# Editing an antibody Fv against acylphosphatase

The target is acylphosphatase from Bacillales: MLRQHMIVYGHVQGVGFRQYTKQTALRHSVQGWVRNRPDGTVEIDAQGTEEKMKQFVKSIQLGSPASQVERIEVSTRKPEENSRSFTIRY

The starting Fv, with heavy (H:) and light (L:) chains each numbered sequentially: VH: QVQLVQSGAEVKKPGSSVKVSCKASGGISKSDYISWVRQAPGQGLEYLGWILPFYDVDKYNEKFKGRVTITADKSTSTAYMELSSLRSEDTAVYYCARFSTNDYDVGALAYWGQGTMVTVSS VL: DVVMTQSPLSLPVTLGQPASISCRSSQSLLDSDGGSRLYWFQQRPGQSPRRLIYKASNRDSGVPDRFSGSGSGTDFTLKISRVEAEDVGVYYCMQDMHGPITFGQGTKLEIK

Modelled complex:
Amino acid sequence: MLRQHMIVYGHVQGVGFRQYTKQTALRHSVQGWVRNRPDGTVEIDAQGTEEKMKQFVKSIQLGSPASQVERIEVSTRKPEENSRSFTIRY
Amino acid sequence: QVQLVQSGAEVKKPGSSVKVSCKASGGISKSDYISWVRQAPGQGLEYLGWILPFYDVDKYNEKFKGRVTITADKSTSTAYMELSSLRSEDTAVYYCARFSTNDYDVGALAYWGQGTMVTVSS
Amino acid sequence: DVVMTQSPLSLPVTLGQPASISCRSSQSLLDSDGGSRLYWFQQRPGQSPRRLIYKASNRDSGVPDRFSGSGSGTDFTLKISRVEAEDVGVYYCMQDMHGPITFGQGTKLEIK
Repeated sequence: MLRQHMIVYGHVQGVGFRQYTKQTALRHSVQGWVRNRPDGTVEIDAQGTEEKMKQFVKSIQLGSPASQVERIEVSTRKPEENSRSFTIRY
Repeated sequence: QVQLVQSGAEVKKPGSSVKVSCKASGGISKSDYISWVRQAPGQGLEYLGWILPFYDVDKYNEKFKGRVTITADKSTSTAYMELSSLRSEDTAVYYCARFSTNDYDVGALAYWGQGTMVTVSS
Repeated sequence: DVVMTQSPLSLPVTLGQPASISCRSSQSLLDSDGGSRLYWFQQRPGQSPRRLIYKASNRDSGVPDRFSGSGSGTDFTLKISRVEAEDVGVYYCMQDMHGPITFGQGTKLEIK
């Protein structure tokens, strides 16, 4: 299991990006959450196998149709046992 | 200590391409990215783009639309920047720089390579 | 693109005297944790840039404590309390809050 905390920079709010992220996470069996931050970035906390996380991050970089992902800042965290879904947080 | 070692200087003709390498001697972690920055003689710094080698994802500055390709080979811990359709104004020192957030270290471009001079002349 | 404007562009200083470099961004660099994503780099003659300050006010390891950064949002300052001969070079501010990453024009510090 690999857990990554990510901050996504760019035109990523108001463009369906959180729903895209949730759908993408479910497709790749990735657990965690996504939320908008007040500074215009999107915050993701996600975990899965290394292979699934690679697929997930590639999809996040592509982004939703209306979005423009400029940069992803990634930090590794200890995997958690308590998450089985992917949610949108407010 | 982390060191970034770049390939040697190059002299190129207009219209050709150049590919600069940047090897990370300490390896590349899952949260490391390699950025590329250039500096024309007597000029300031200009950002070209970045790559996250572990995920094989990249983004380049749109100013270089269609001319910049940034890649990496994780097995050799080496990042590459290729600039095509070279013009005289592409004459510059090209730097790679590393950013890591693995331990919640903050900040981009913490470690820099020695630079690679690319001269474009007929 | 976020424009980073440095002042002055040329800064002759007497050895042992203080120096101050201003950087202004065209957009706020504040992030959600109350910090500012503003960085200072030093480029000595013939060398690669070296990061001095990250997130406006934090000195990198190995950077002398005579260097300090301050400011928030759009207005930032790099100060050198007592300029030494080794401080000669060009100083750049940089932001990574907005894409793409952009740099100031540079401030050339010289000894009088």

All structures and effects described here are predictions from a structural model, and none has been checked by experiment.

1. The first mutant is H:Y104F/L:G99I. H:Tyr104 has no lasting contact with the target, and L:Gly99 only grazes target Glu70. When the pair is introduced, the predicted complex is far weaker. No reliable pose emerges, so the cause is uncertain, but a branched isoleucine may not fit where glycine sits in CDR-L3. The starting design remains the current lead.

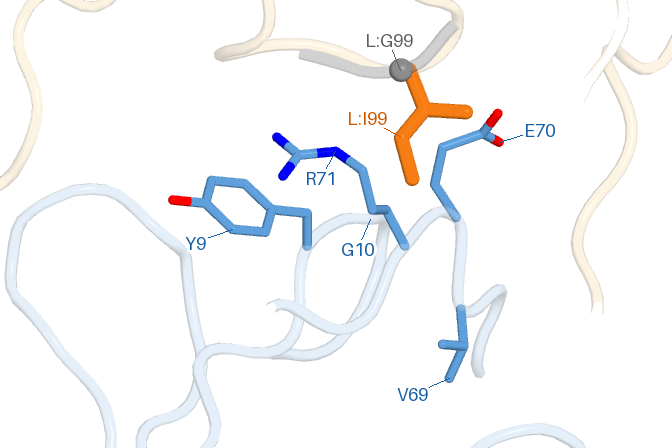
L:G99I, with the old residue in gray, the new one in orange, and target residues including Val69, Glu70 and Arg71 in blue. Only one of the repeated predictions is pictured each time, with dashes for its possible hydrogen bonds; the text goes by what most predictions agree on, which may be fewer bonds.

2. H:Y55F removes a hydroxyl from CDR-H2. H:Tyr55 hydrogen-bonds to target Gln4 and rests against it and target Met53, Lys54 and Val57. The computed effect on binding is about null, and the edit is not kept. Phenylalanine lies against target Leu2, Gln4, Lys54 and Val57. A salt bridge forms between H:Asp56 and target Lys58, while one between H:Lys30 and target Glu50 disappears. The hydroxyl appears dispensable as long as the ring remains.

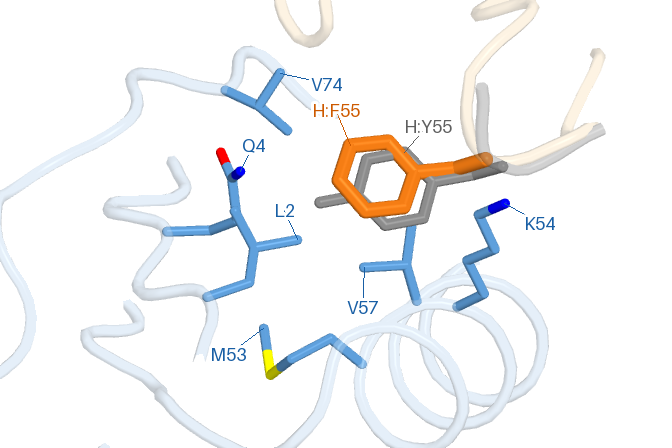
H:Y55F among target Leu2, Gln4, Met53, Lys54 and Val57.

3. H:F99V/L:S32R alters both chains. H:Phe99 leans on target Glu73, while L:Ser32 touches target Arg37 and hydrogen-bonds to target Asp39. Predicted affinity holds steady, and neither edit is kept. Valine has no stable target contact, and H:Thr101 loses its hold on target Glu73 and the Val74 backbone. The new arginine retains the backbone bond to target Asp39 but brings a like charge near target Arg37. The contacts do not explain why these losses cost so little.

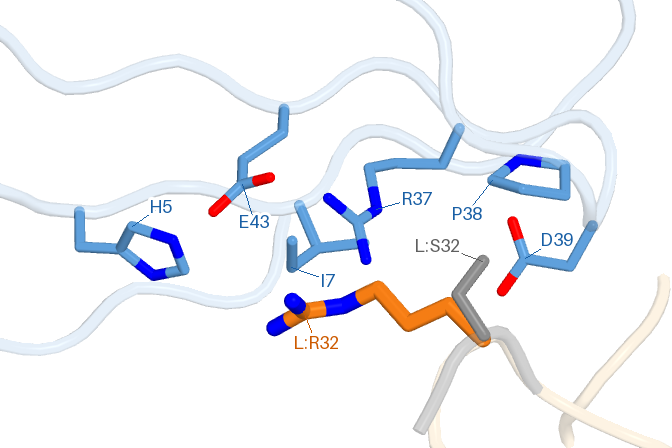
L:S32R near target Arg37, Pro38, Asp39 and Glu43.

4. H:Y55I replaces the ring lying against target Gln4, Met53, Lys54 and Val57 with a branched aliphatic side chain. Modelled binding trails far behind that of the current lead, and the mutant cannot be placed with confidence. Since phenylalanine is tolerated here, hydrophobicity alone seems insufficient. The site probably needs the reach and flat face of a ring.

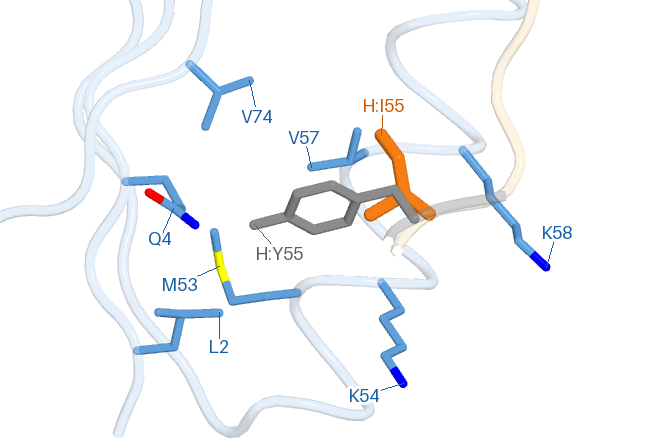
H:Y55I with target Gln4, Met53, Lys54 and Val57.

5. H:F54Y/H:Y55F moves a hydroxyl from one ring to its neighbor. H:Phe54 touches target Leu2, Glu50 and Lys54, and H:Tyr55 bonds to target Gln4. When both edits are introduced, the predicted complex is far weaker, with no dependable pose. Because H:Y55F alone is neutral, suspicion falls on H:F54Y or on the combination. A hydroxyl at H:54 may lack room or a bonding partner.

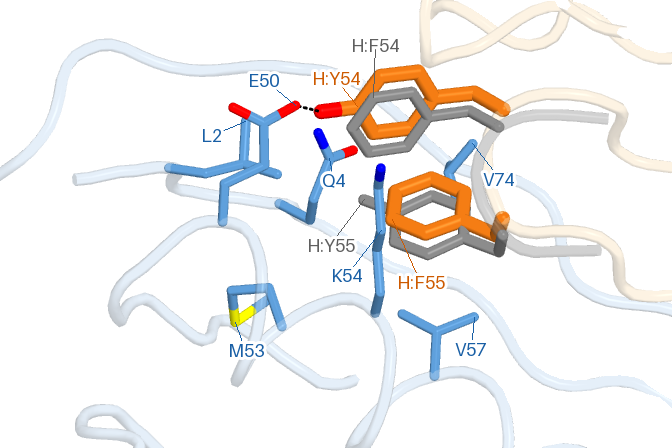
H:F54Y/H:Y55F beside target Leu2, Gln4, Glu50, Lys54 and Val57.

6. H:D56Y puts a large aromatic in place of an aspartate that just brushes target Lys58. The predicted effect on binding is strongly unfavorable, and no trustworthy contacts can be read. Aspartate may complement the lysine's charge or help shape CDR-H2, so a faint contact does not mean that a position is free to change.

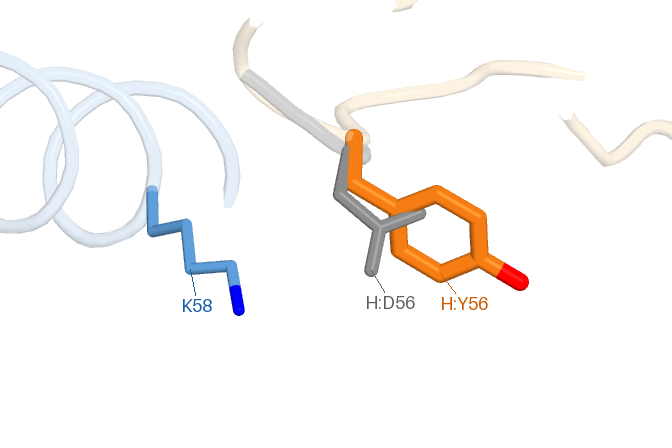
H:D56Y next to target Lys58.

7. L:S32R/L:G99S changes the serine bonded to target Asp39 and the glycine bordering target Glu70. With these edits, expected affinity falls sharply, and the pose becomes uncertain. The arginine is tolerated in mutant 3, whereas mutant 1 also replaces L:Gly99 and fares badly. This suggests that the glycine's small size or backbone freedom matters, although no mutant tests it alone.

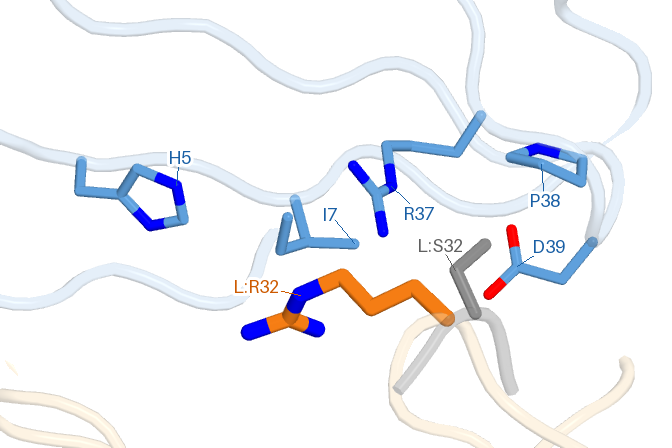
L:S32R with target His5, Ile7, Arg37, Pro38 and Asp39.

8. L:S32A removes the hydroxyl from the CDR-L1 serine that touches target Arg37 and bonds to target Asp39. Predicted binding surpasses that of the current lead, and the edit is carried forward. Alanine keeps the bond made through its own backbone and nestles against both target residues, giving up the side-chain hydrogen bonds. Those bonds may barely repay the cost of stripping water from the hydroxyl.

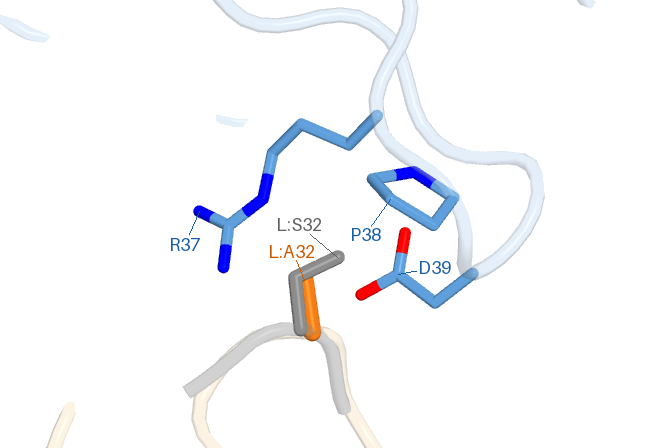
L:S32A against target Arg37, Pro38 and Asp39.

9. L:R37I/L:M97N changes two residues that lie against target Tyr9. L:Arg37 also hydrogen-bonds to that tyrosine and forms a salt bridge with target Glu73, while L:Met97 reaches target Asp39. When the pair is introduced, the modelled complex is far weaker and has no well-defined pose. Losing the charge pair and the cover around the tyrosine is a plausible cause, but the two edits cannot be judged separately.

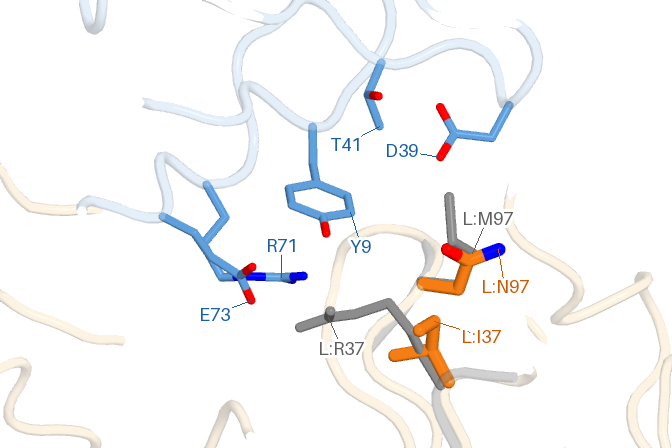
L:R37I/L:M97N around target Tyr9, Asp39, Arg71 and Glu73.

10. H:Y104G/L:G35N removes a ring from CDR-H3 and adds an amide to CDR-L1. Neither original residue touches the target consistently. The computed effect on binding is favorable, and both edits join L:S32A in the current lead. The new residues also stay off the target, but H:Tyr33 gains a hydrogen bond to the backbone of target Val74, and H:Thr101 settles against target Ser75. The benefit is probably indirect, through loop shape, and cannot be assigned to either edit.

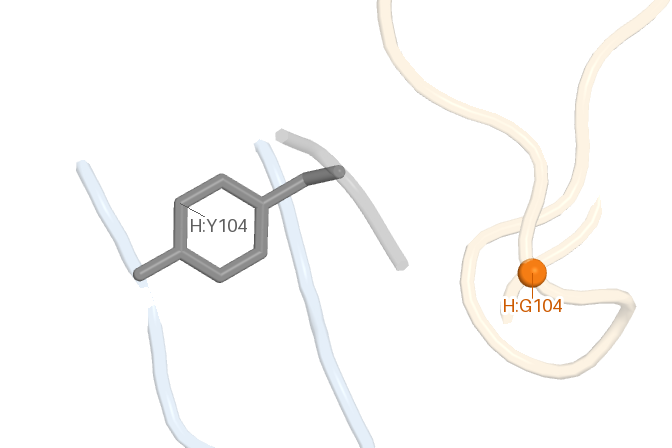
H:Y104G, with no target residue close enough to be drawn.

11. H:S31H enlarges a CDR-H1 serine that skims target Gln4, Val74, Ser75 and Thr76. Predicted affinity falls, and the edit is dropped. Histidine nevertheless presses on target Val74 and hydrogen-bonds to target Thr76, and H:Lys59 gains a salt bridge with target Glu70. These added contacts do not explain the result, though burying the larger polar side chain may cost more than they return.

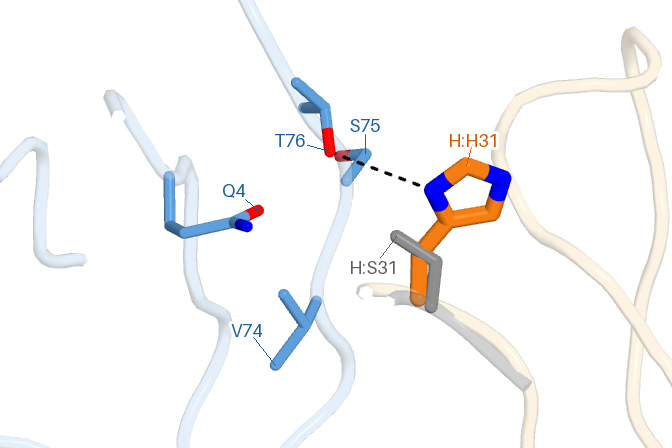
H:S31H near target Gln4, Val74, Ser75 and Thr76.

12. H:Y55Q substitutes a flexible amide for the tyrosine that bonds to target Gln4 and covers target Met53, Lys54 and Val57. Computed binding trails that of the current lead by a wide margin, and no convincing pose is found. Glutamine can form hydrogen bonds but has no aromatic face. Together with the phenylalanine and isoleucine mutants, this points to the ring as the important feature.

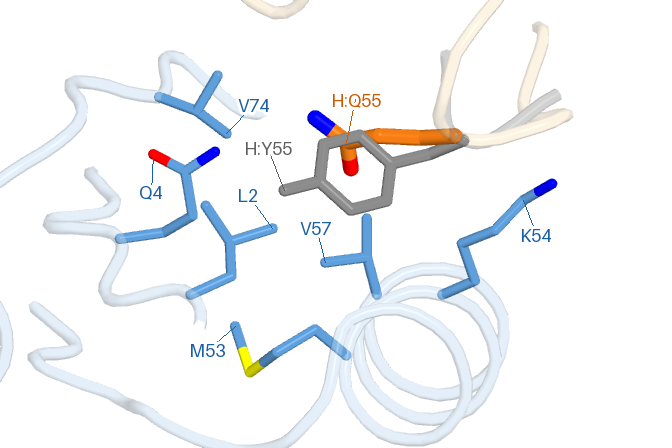
H:Y55Q among target Gln4, Met53, Lys54 and Val57.

13. L:D96P changes a CDR-L3 aspartate that lies against target Arg71, bonds to it through the backbone, and sits near the like charge of target Glu73. When proline is introduced, the predicted complex is far weaker. The backbone bond survives, but the packing against the arginine does not. Contacts also vanish between H:Tyr33 and the backbone of target Val74, H:Thr101 and target Ser75, and L:Ala32 and target Pro38. Proline may distort the loop and shift both chains, outweighing any relief of charge repulsion.

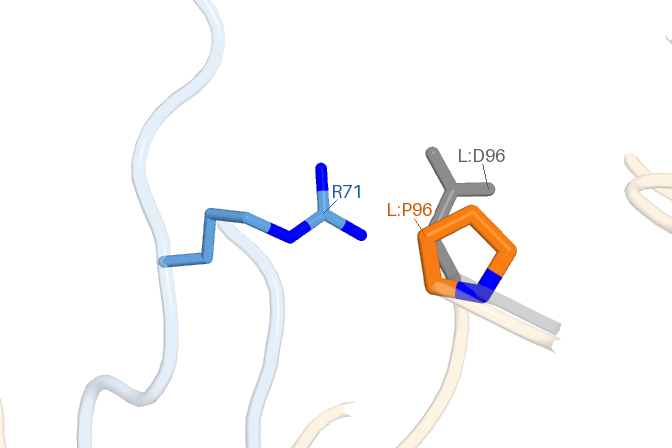
L:D96P beside target Arg71.

14. H:Y33Q replaces a CDR-H1 tyrosine that lies along target Ile72, Glu73 and Val74 and hydrogen-bonds to their backbone. The predicted effect on binding is favorable, and the edit enters the current lead. Glutamine retains only a bond to the backbone of target Ile72. However, H:Leu52 now meets that isoleucine, and the backbone of H:Lys30 bonds to target Gln4. A slimmer side chain may satisfy the strand while letting the neighboring residues sit closer.

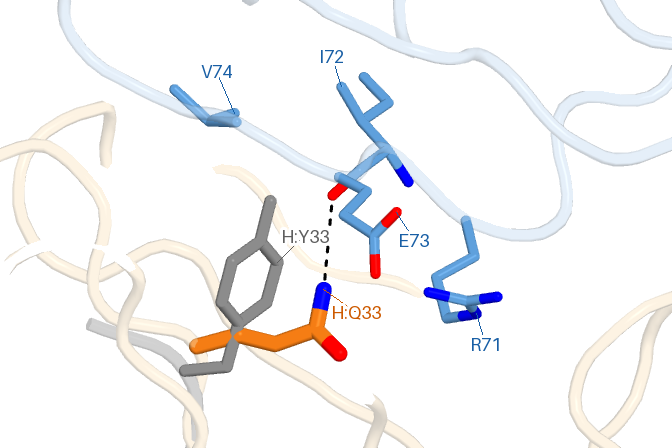
H:Y33Q along target Arg71, Ile72, Glu73 and Val74.

15. H:S31L/H:Y55A enlarges the serine touching target Val74 and truncates the tyrosine that spans target Gln4, Met53, Lys54 and Val57. With these edits, modelled affinity falls steeply. Leucine reaches target Val74, Ser75 and Thr76, but alanine touches only target Val57. The contacts gained in mutant 14 disappear, as does the one between H:Trp50 and target Gln61. Loss of the ring is the likelier cause, although added bulk at H:31 may contribute, as mutant 11 suggests.

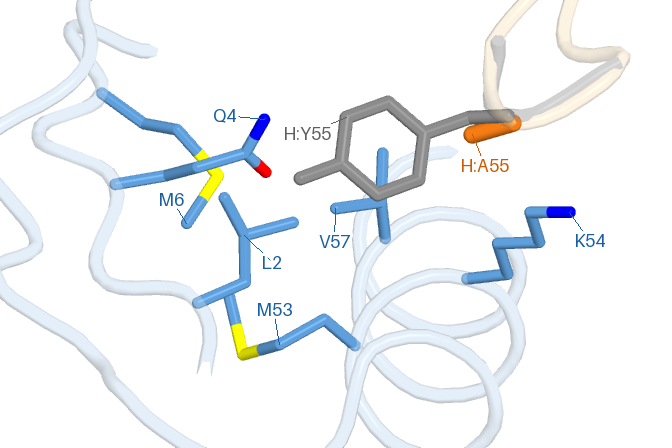
H:Y55A facing target Leu2, Gln4, Met53, Lys54 and Val57.

16. L:A32S restores the original serine where alanine touches target Arg37, Pro38 and Asp39. Predicted binding resembles that of the current lead, so alanine stays. Serine recovers its side-chain bonds to target Asp39 and loses the contact with target Pro38. Polar bonding and nonpolar contact seem to balance here, so the advantage of alanine in mutant 8 may depend on the surrounding sequence.

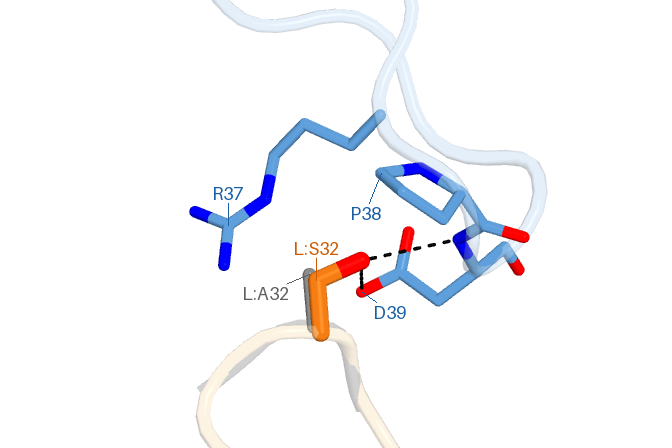
L:A32S against target Arg37, Pro38 and Asp39.

17. H:I28F places a ring at a CDR-H1 position that has no persistent target contact. When it is introduced, the predicted complex is essentially no different, and the edit is not kept. Phenylalanine does not engage the target either, which probably accounts for the lack of effect.

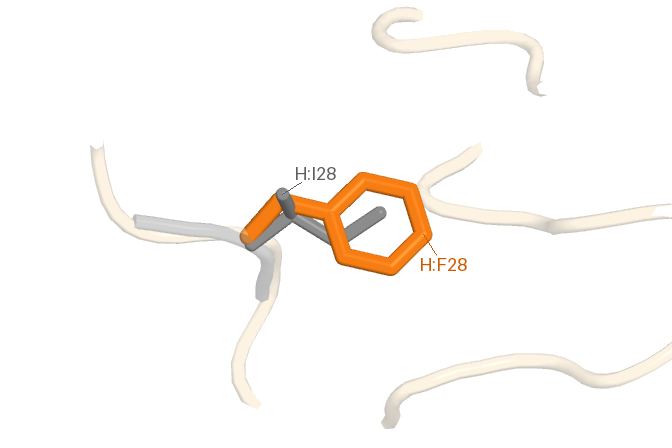
H:I28F, with no target residue near enough to appear.

The best design overall is mutant 14, which carries H:Y33Q/H:Y104G/L:S32A/L:G35N and is predicted, with a confidently modelled interface, to bind far better than the starting Fv: VH: QVQLVQSGAEVKKPGSSVKVSCKASGGISKSDQISWVRQAPGQGLEYLGWILPFYDVDKYNEKFKGRVTITADKSTSTAYMELSSLRSEDTAVYYCARFSTNDGDVGALAYWGQGTMVTVSS VL: DVVMTQSPLSLPVTLGQPASISCRSSQSLLDADGNSRLYWFQQRPGQSPRRLIYKASNRDSGVPDRFSGSGSGTDFTLKISRVEAEDVGVYYCMQDMHGPITFGQGTKLEIK

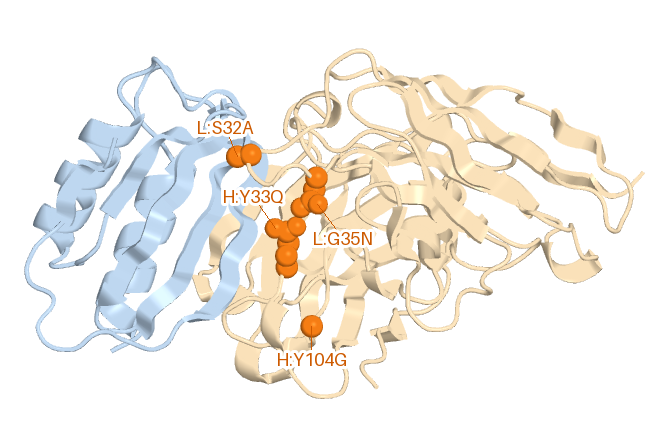
The final complex, with the target in pale blue, the binder in pale orange, and side chains that differ from the start as orange spheres.

Against this target, the predictions favor aromatic rings in CDR-H2 over the patch formed by target Leu2, Gln4 and the helix around Lys54. That means phenylalanine at H:54 and tyrosine or phenylalanine at H:55, with aspartate retained at H:56. Along the target strand from Glu70 to Ser75, they favor hydrogen bonds to the backbone from H:Trp50, H:Gln33 and H:Thr101, with H:Leu52 supplying nonpolar contact. Glutamine suits H:33 better than the bulkier tyrosine.

On the light chain, the favored design keeps L:Arg37 paired with target Glu73, L:Asp96 paired with target Arg71, and L:Met97 against target Tyr9. A small residue at L:32 suits the target loop from Arg37 to Asp39. Away from direct contact, H:Gly104 and L:Asn35 are favored as a pair.

The predictions argue against a nonaromatic residue at H:55, tyrosine at H:56, proline at L:96 and added bulk at H:31. Less certainly, because the edits come in pairs, they also argue against a hydroxyl at H:54, replacing L:Gly99, and giving up L:Arg37 together with L:Met97.